# Substitutions in a nanobody directed at a bacterial YoaB-like protein

The target was a bacterial YoaB-like protein: MPDFFLFDKGPRPVAPFSHAVESDGWVILTGQMPTDPAAPDAPLPEGITAQTEQVLANLALILGELGLGLDHIVQCRAYLTEFERDYEAFNQAYLAHFEPARLPARTTVGVTALAVGALVEIDCVARRPDL

The starting nanobody, numbered sequentially like the target, was: QVQLVETGGGLVQPGGSLRLSCTASGYTGNLLFWNWVRQAPGKGLEWLSGIFRVSGRTYYVDSVKGRFTISRDNAKNTLYLQMNSLQPDDTAVYFCARGVSPYSIDYYAYWGQGTQVTVSS

All structures described here were predicted, and every effect was computed from the modelled interface rather than measured.

## 1. Positions 29 and 32

With serine in place of Gly29 and arginine in place of Leu32, both in CDR1, computed binding went down. Neither this mutant nor the starting nanobody could be placed reliably on the target, so contacts offered no explanation.

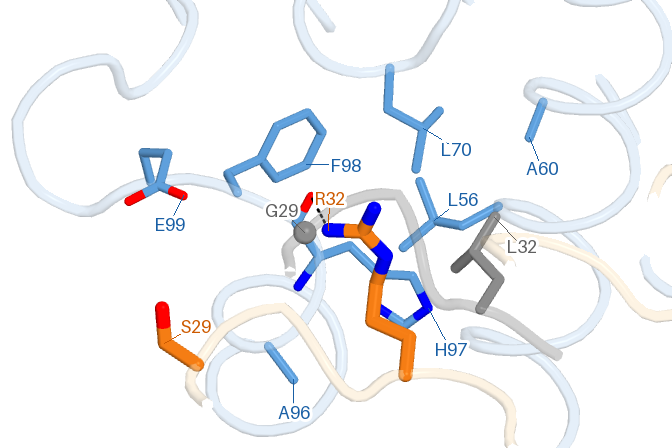
Serine in place of Gly29 and arginine in place of Leu32, with old side chains gray, new ones orange, and target residues including Leu70 and His97 blue. Each close-up shows one of several predicted models, with close polar atoms joined by dashes; the text follows the consensus of the predictions, so the two can differ.

## 2. Positions 52, 53, 54 and 106

This mutant carried tryptophan, tyrosine and isoleucine in place of CDR2 residues Phe52, Arg53 and Val54, plus asparagine in place of Asp106 in CDR3. Its predicted affinity was lower, and its position on the target remained uncertain.

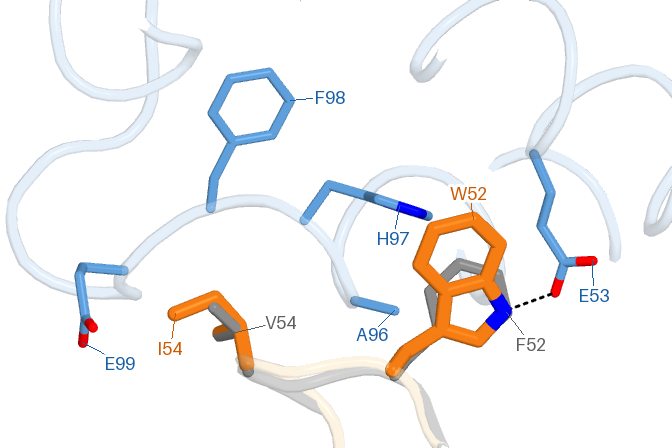
Tryptophan in place of Phe52 and isoleucine in place of Val54, with the parent laid onto the mutant's pose beside target Glu53 and His97.

## 3. Positions 32 and 52

Tyrosine in place of both Leu32 in CDR1 and Phe52 in CDR2 was predicted to be harmful. Again there was no dependable model of the complex to interpret.

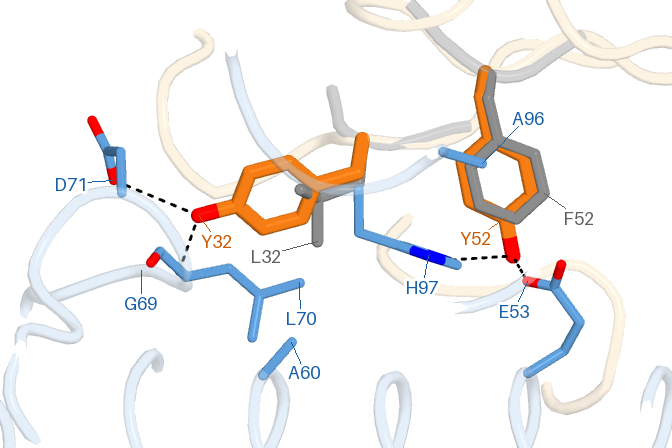
Tyrosine in place of Leu32 and Phe52, with the parent laid onto the mutant's pose and target Glu53, Leu70 and His97 drawn.

## 4. Position 32

Aspartate in place of Leu32 reduced predicted binding. The substitution put a charge at a hydrophobic CDR1 position, but its surroundings in the complex were unresolved.

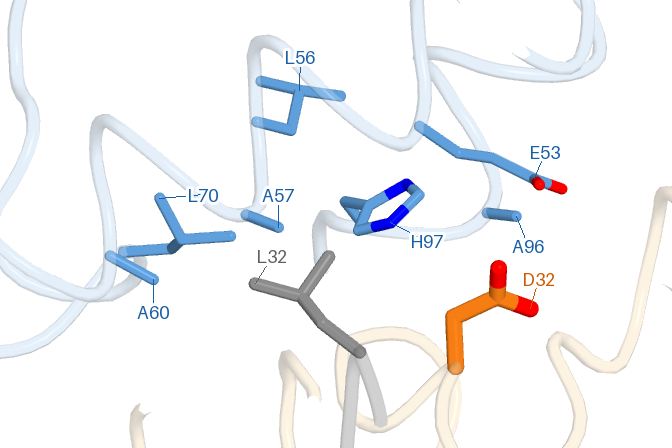
Aspartate in place of Leu32, with target Leu56, Ala57 and Leu70.

## 5. Position 53

Proline in place of Arg53 in CDR2 improved predicted binding, and this mutant replaced the starting design as the parent sequence. The nanobody now adopted a credible pose, in which the proline only grazed target Glu53. The benefit may therefore have come from stiffening the loop or removing an awkward arginine.

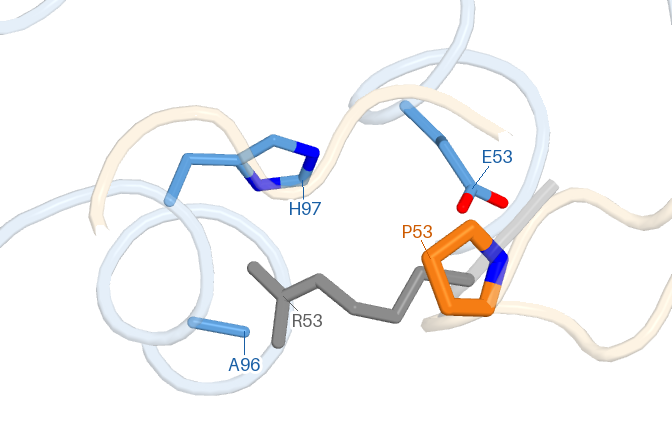
Proline in place of Arg53, with target Glu53, Ala96 and His97.

## 6. Position 30

With glycine in place of Asn30 in CDR1, computed binding went up, and the substitution was retained. Asparagine had brushed target Leu70 and Asp71, and glycine made similarly faint contact with Leu70 and His97. Elsewhere, binder Tyr59 gained a hydrogen bond to target Asp36, suggesting that the smaller, more flexible residue let the nanobody settle differently.

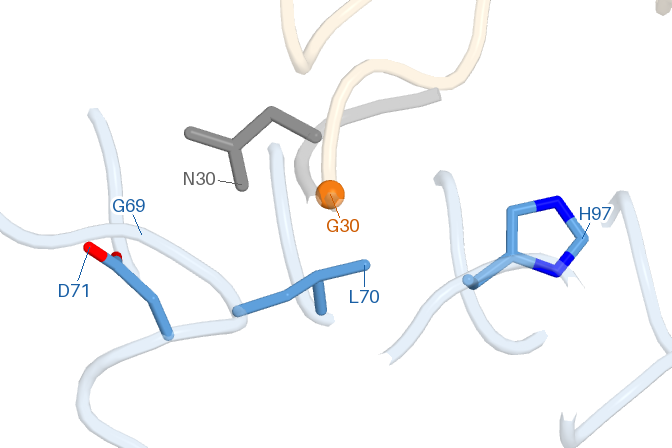
Glycine in place of Asn30, with target Leu70, Asp71 and His97.

## 7. Position 59

Histidine in place of Tyr59 in CDR2 was predicted to destabilize the complex. The hydrogen bond to target Asp36 disappeared, probably because histidine lacked the reach of the tyrosine hydroxyl. Binder Leu32 also lost its packing against target Ala57 and Leu70.

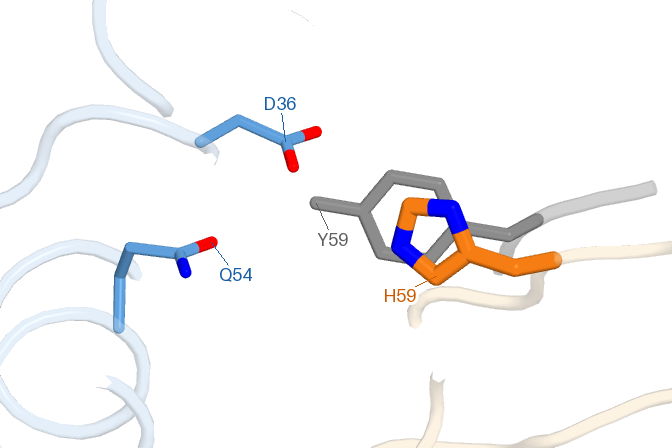
Histidine in place of Tyr59, with target Asp36 and Gln54.

## 8. Positions 27 and 106

Arginine in place of Tyr27 in CDR1, together with serine in place of Asp106 in CDR3, lowered predicted affinity. The tyrosine had rested against target Glu99, and the aspartate had formed a salt bridge with target Lys9. Neither replacement kept a lasting contact, and either loss could have been responsible.

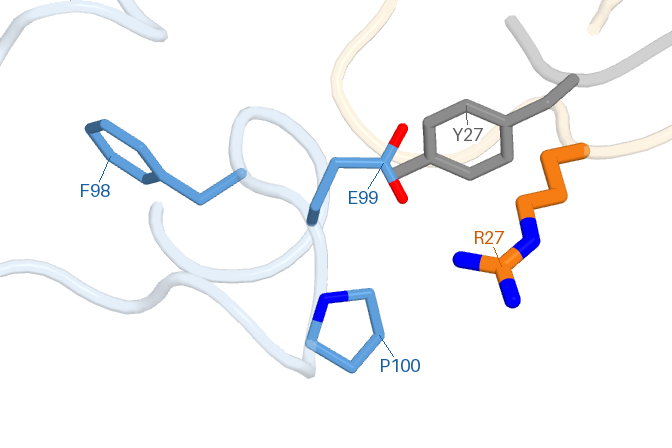
Arginine in place of Tyr27, with target Phe98, Glu99 and Pro100.

## 9. Position 27

Lysine in place of Tyr27 was predicted to be harmful. It still lay against target Glu99, and the backbone of binder Gly29 gained a hydrogen bond to that residue. However, the lysine sat close to target Arg102, where repulsion between positive charges may have outweighed the gain.

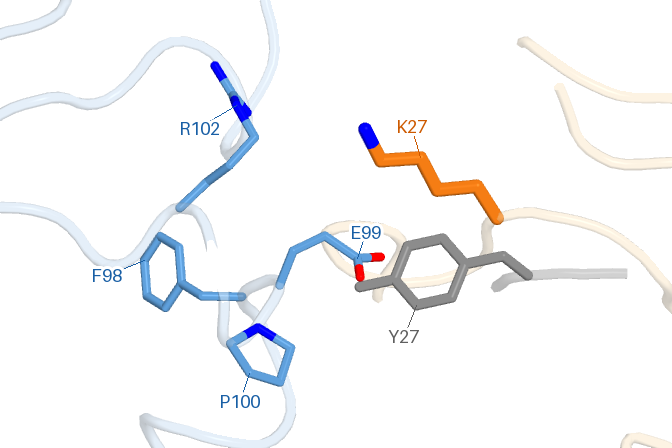
Lysine in place of Tyr27, with target Glu99 and Arg102.

## 10. Positions 31, 57, 100 and 106

This mutant altered all three loops, with alanine in place of Leu31, tyrosine in place of Arg57, proline in place of Val100 and glutamate in place of Asp106. The combination was predicted to stabilize the complex and became the parent sequence.

Whereas Leu31 had made no persistent contact, alanine nestled against target Ala96 and His97 and formed a backbone-to-backbone hydrogen bond with Ala96, perhaps because its small size allowed a closer approach. Tyr57 gave up the arginine's hydrogen bond to target Gln54 but covered target Ala50 as well as Pro45. Binder Pro100 touched target Ala60 more lightly than valine had, while Glu106 preserved the salt bridge to target Lys9 despite lying near the like-charged Glu65.

Elsewhere, binder Phe33, Ser101 and Tyr107 gained contacts, and Tyr27 and Leu32 lost packing. This mutant alone could not apportion the benefit.

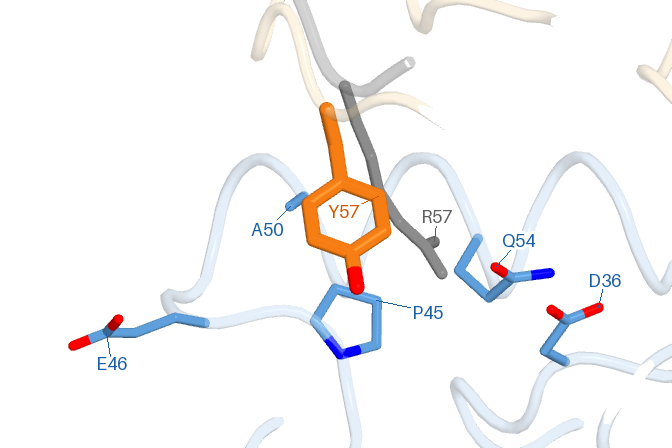
Tyrosine in place of Arg57, with target Pro45, Ala50 and Gln54.

## 11. Positions 31, 57, 100 and 103

Proline in place of Ala31, valine in place of Pro100 and arginine in place of both Tyr57 and Tyr103 greatly reduced predicted binding. No reliable pose remained. In the parent sequence, Tyr103 of CDR3 had hydrogen-bonded to target Asp36 and Gln54 and packed against Pro37 and Leu61. Losing both aromatic rings may have contributed, as may the inability of Pro31 to donate a backbone hydrogen bond.

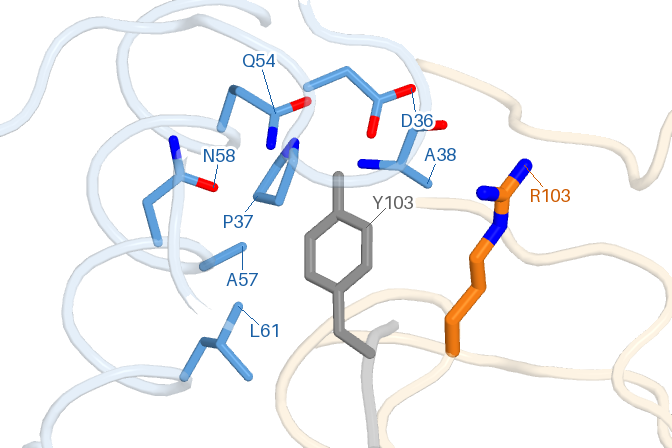
Arginine in place of Tyr103, with the mutant laid onto the parent's pose beside target Asp36, Pro37, Gln54 and Leu61.

## 12. Position 57

With arginine in place of Tyr57 as the sole substitution, computed binding went down sharply. Arginine kept the contact with target Pro45 and recovered the hydrogen bond to Gln54, but lost Ala50. The pose shifted, rearranging the packing of binder Leu32, Phe33, Phe52 and Pro100. This reversion isolated the importance of Tyr57 in this background, where its ring probably steadied the nanobody on a small nonpolar patch.

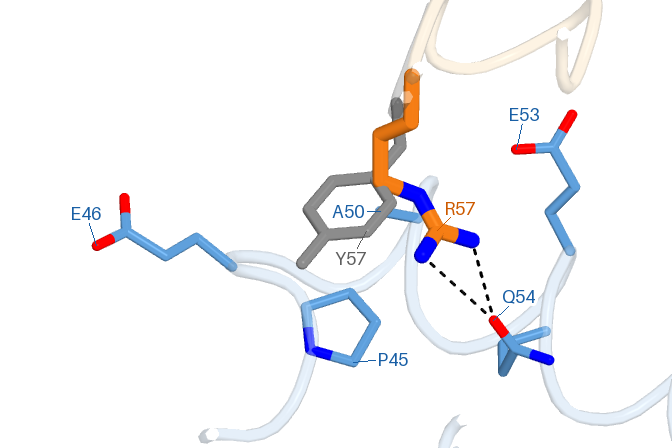
Arginine in place of Tyr57, with target Pro45, Ala50 and Gln54.

## 13. Positions 30 and 33

Glutamine in place of Gly30 and threonine in place of Phe33, both in CDR1, were together predicted to be helpful and were carried forward. Glycine had only skimmed target Ala96 and Glu99, whereas glutamine lay against His97 and hydrogen-bonded to its backbone. Threonine gave up the phenylalanine's contacts with target Ala57 and His97, but binder Phe52 and Ser101 made new interactions with Ala57, and Pro100 closed onto target Ala60. Glutamine's reach or the removal of a bulky ring could each have accounted for the gain.

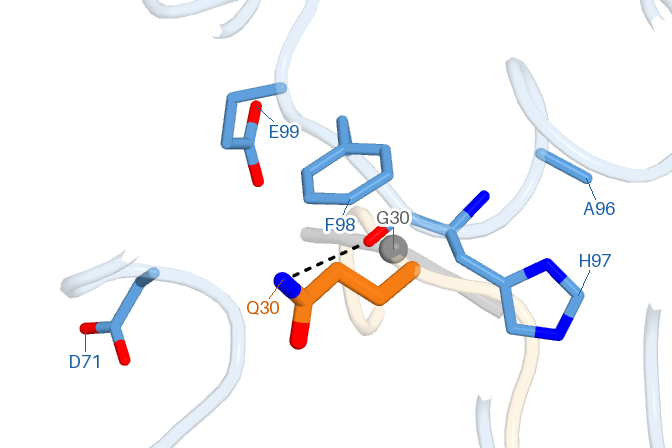
Glutamine in place of Gly30, with target Ala96, His97 and Glu99.

## 14. Position 103

Arginine in place of Tyr103 left predicted binding essentially unchanged, and the parent sequence was kept. Arginine formed a salt bridge with target Asp36 and still contacted Ala38, but lost the tyrosine's interactions with Pro37, Gln54 and Leu61. Binder Ser101 and Tyr107 also shed contacts. The new charge pair apparently compensated, suggesting that this substitution alone did not explain mutant 11.

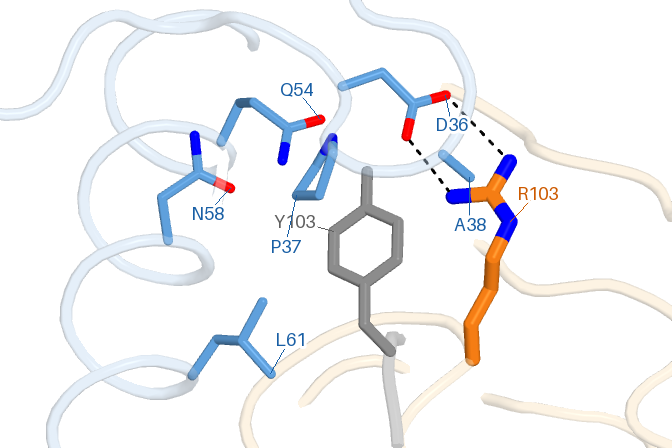
Arginine in place of Tyr103, with target Asp36, Pro37, Ala38 and Gln54.

## 15. Positions 30, 31, 53 and 57

This mutant had asparagine in place of Gln30, proline in place of Ala31 and arginine in place of both Pro53 and Tyr57. Predicted affinity was far lower. Positions 30 and 31 lost their hydrogen bonds to the target backbone, and binder Phe52 and Val54 lost packing. Arg53 bonded to the backbone of target Ala96, Arg57 paired with target Glu53, and binder Leu32 gained packing, yet these additions evidently did not compensate. Arg57, already very costly alone, probably contributed.

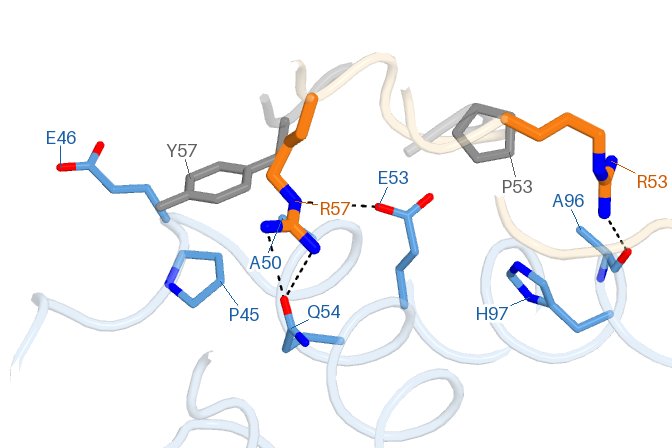
Arginine in place of Pro53 and Tyr57, with target Pro45, Glu53, Gln54 and Ala96.

## The resulting design and the target's preferences

Mutant 13 was the best design overall, with a confidently modelled interface and far higher predicted affinity than the starting nanobody. It carried the new residues Gln30, Ala31, Thr33, Pro53, Tyr57, Pro100 and Glu106: QVQLVETGGGLVQPGGSLRLSCTASGYTGQALTWNWVRQAPGKGLEWLSGIFPVSGYTYYVDSVKGRFTISRDNAKNTLYLQMNSLQPDDTAVYFCARGPSPYSIEYYAYWGQGTQVTVSS

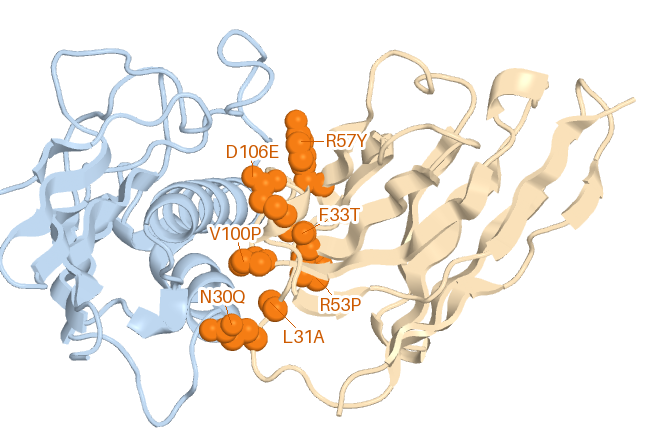
The whole final complex, with the target pale blue, the binder pale orange and side chains that differ from the start as orange spheres.

The predictions favored a binder that engaged the target with all three loops. In CDR1, a long polar side chain at 30 and a small residue at 31 met the backbone of target His97 and Ala96, although neither substitution was tested alone. In CDR2, the clearest preferences were proline at 53, tyrosine at 57 over target Pro45 and Ala50, and tyrosine at 59 beside target Asp36 and Gln54. Binder Phe52, Val54 and Ser55 added packing and hydrogen bonds along the helix bearing target Glu53.

In CDR3, the favored design set the compact Pro100 and Ser101 against target Ala60 and Ala57, an acidic residue at 106 opposite target Lys9, and Tyr107 against target Gly64 and Glu65. Position 103 accepted either tyrosine or arginine facing target Asp36.

The predictions disfavored arginine at 53 and especially at 57 once tyrosine was established there. In the backgrounds tested, they also disfavored histidine at 59, lysine at 27 and aspartate at 32, while proline at 31 appeared only in combinations predicted to be strongly harmful.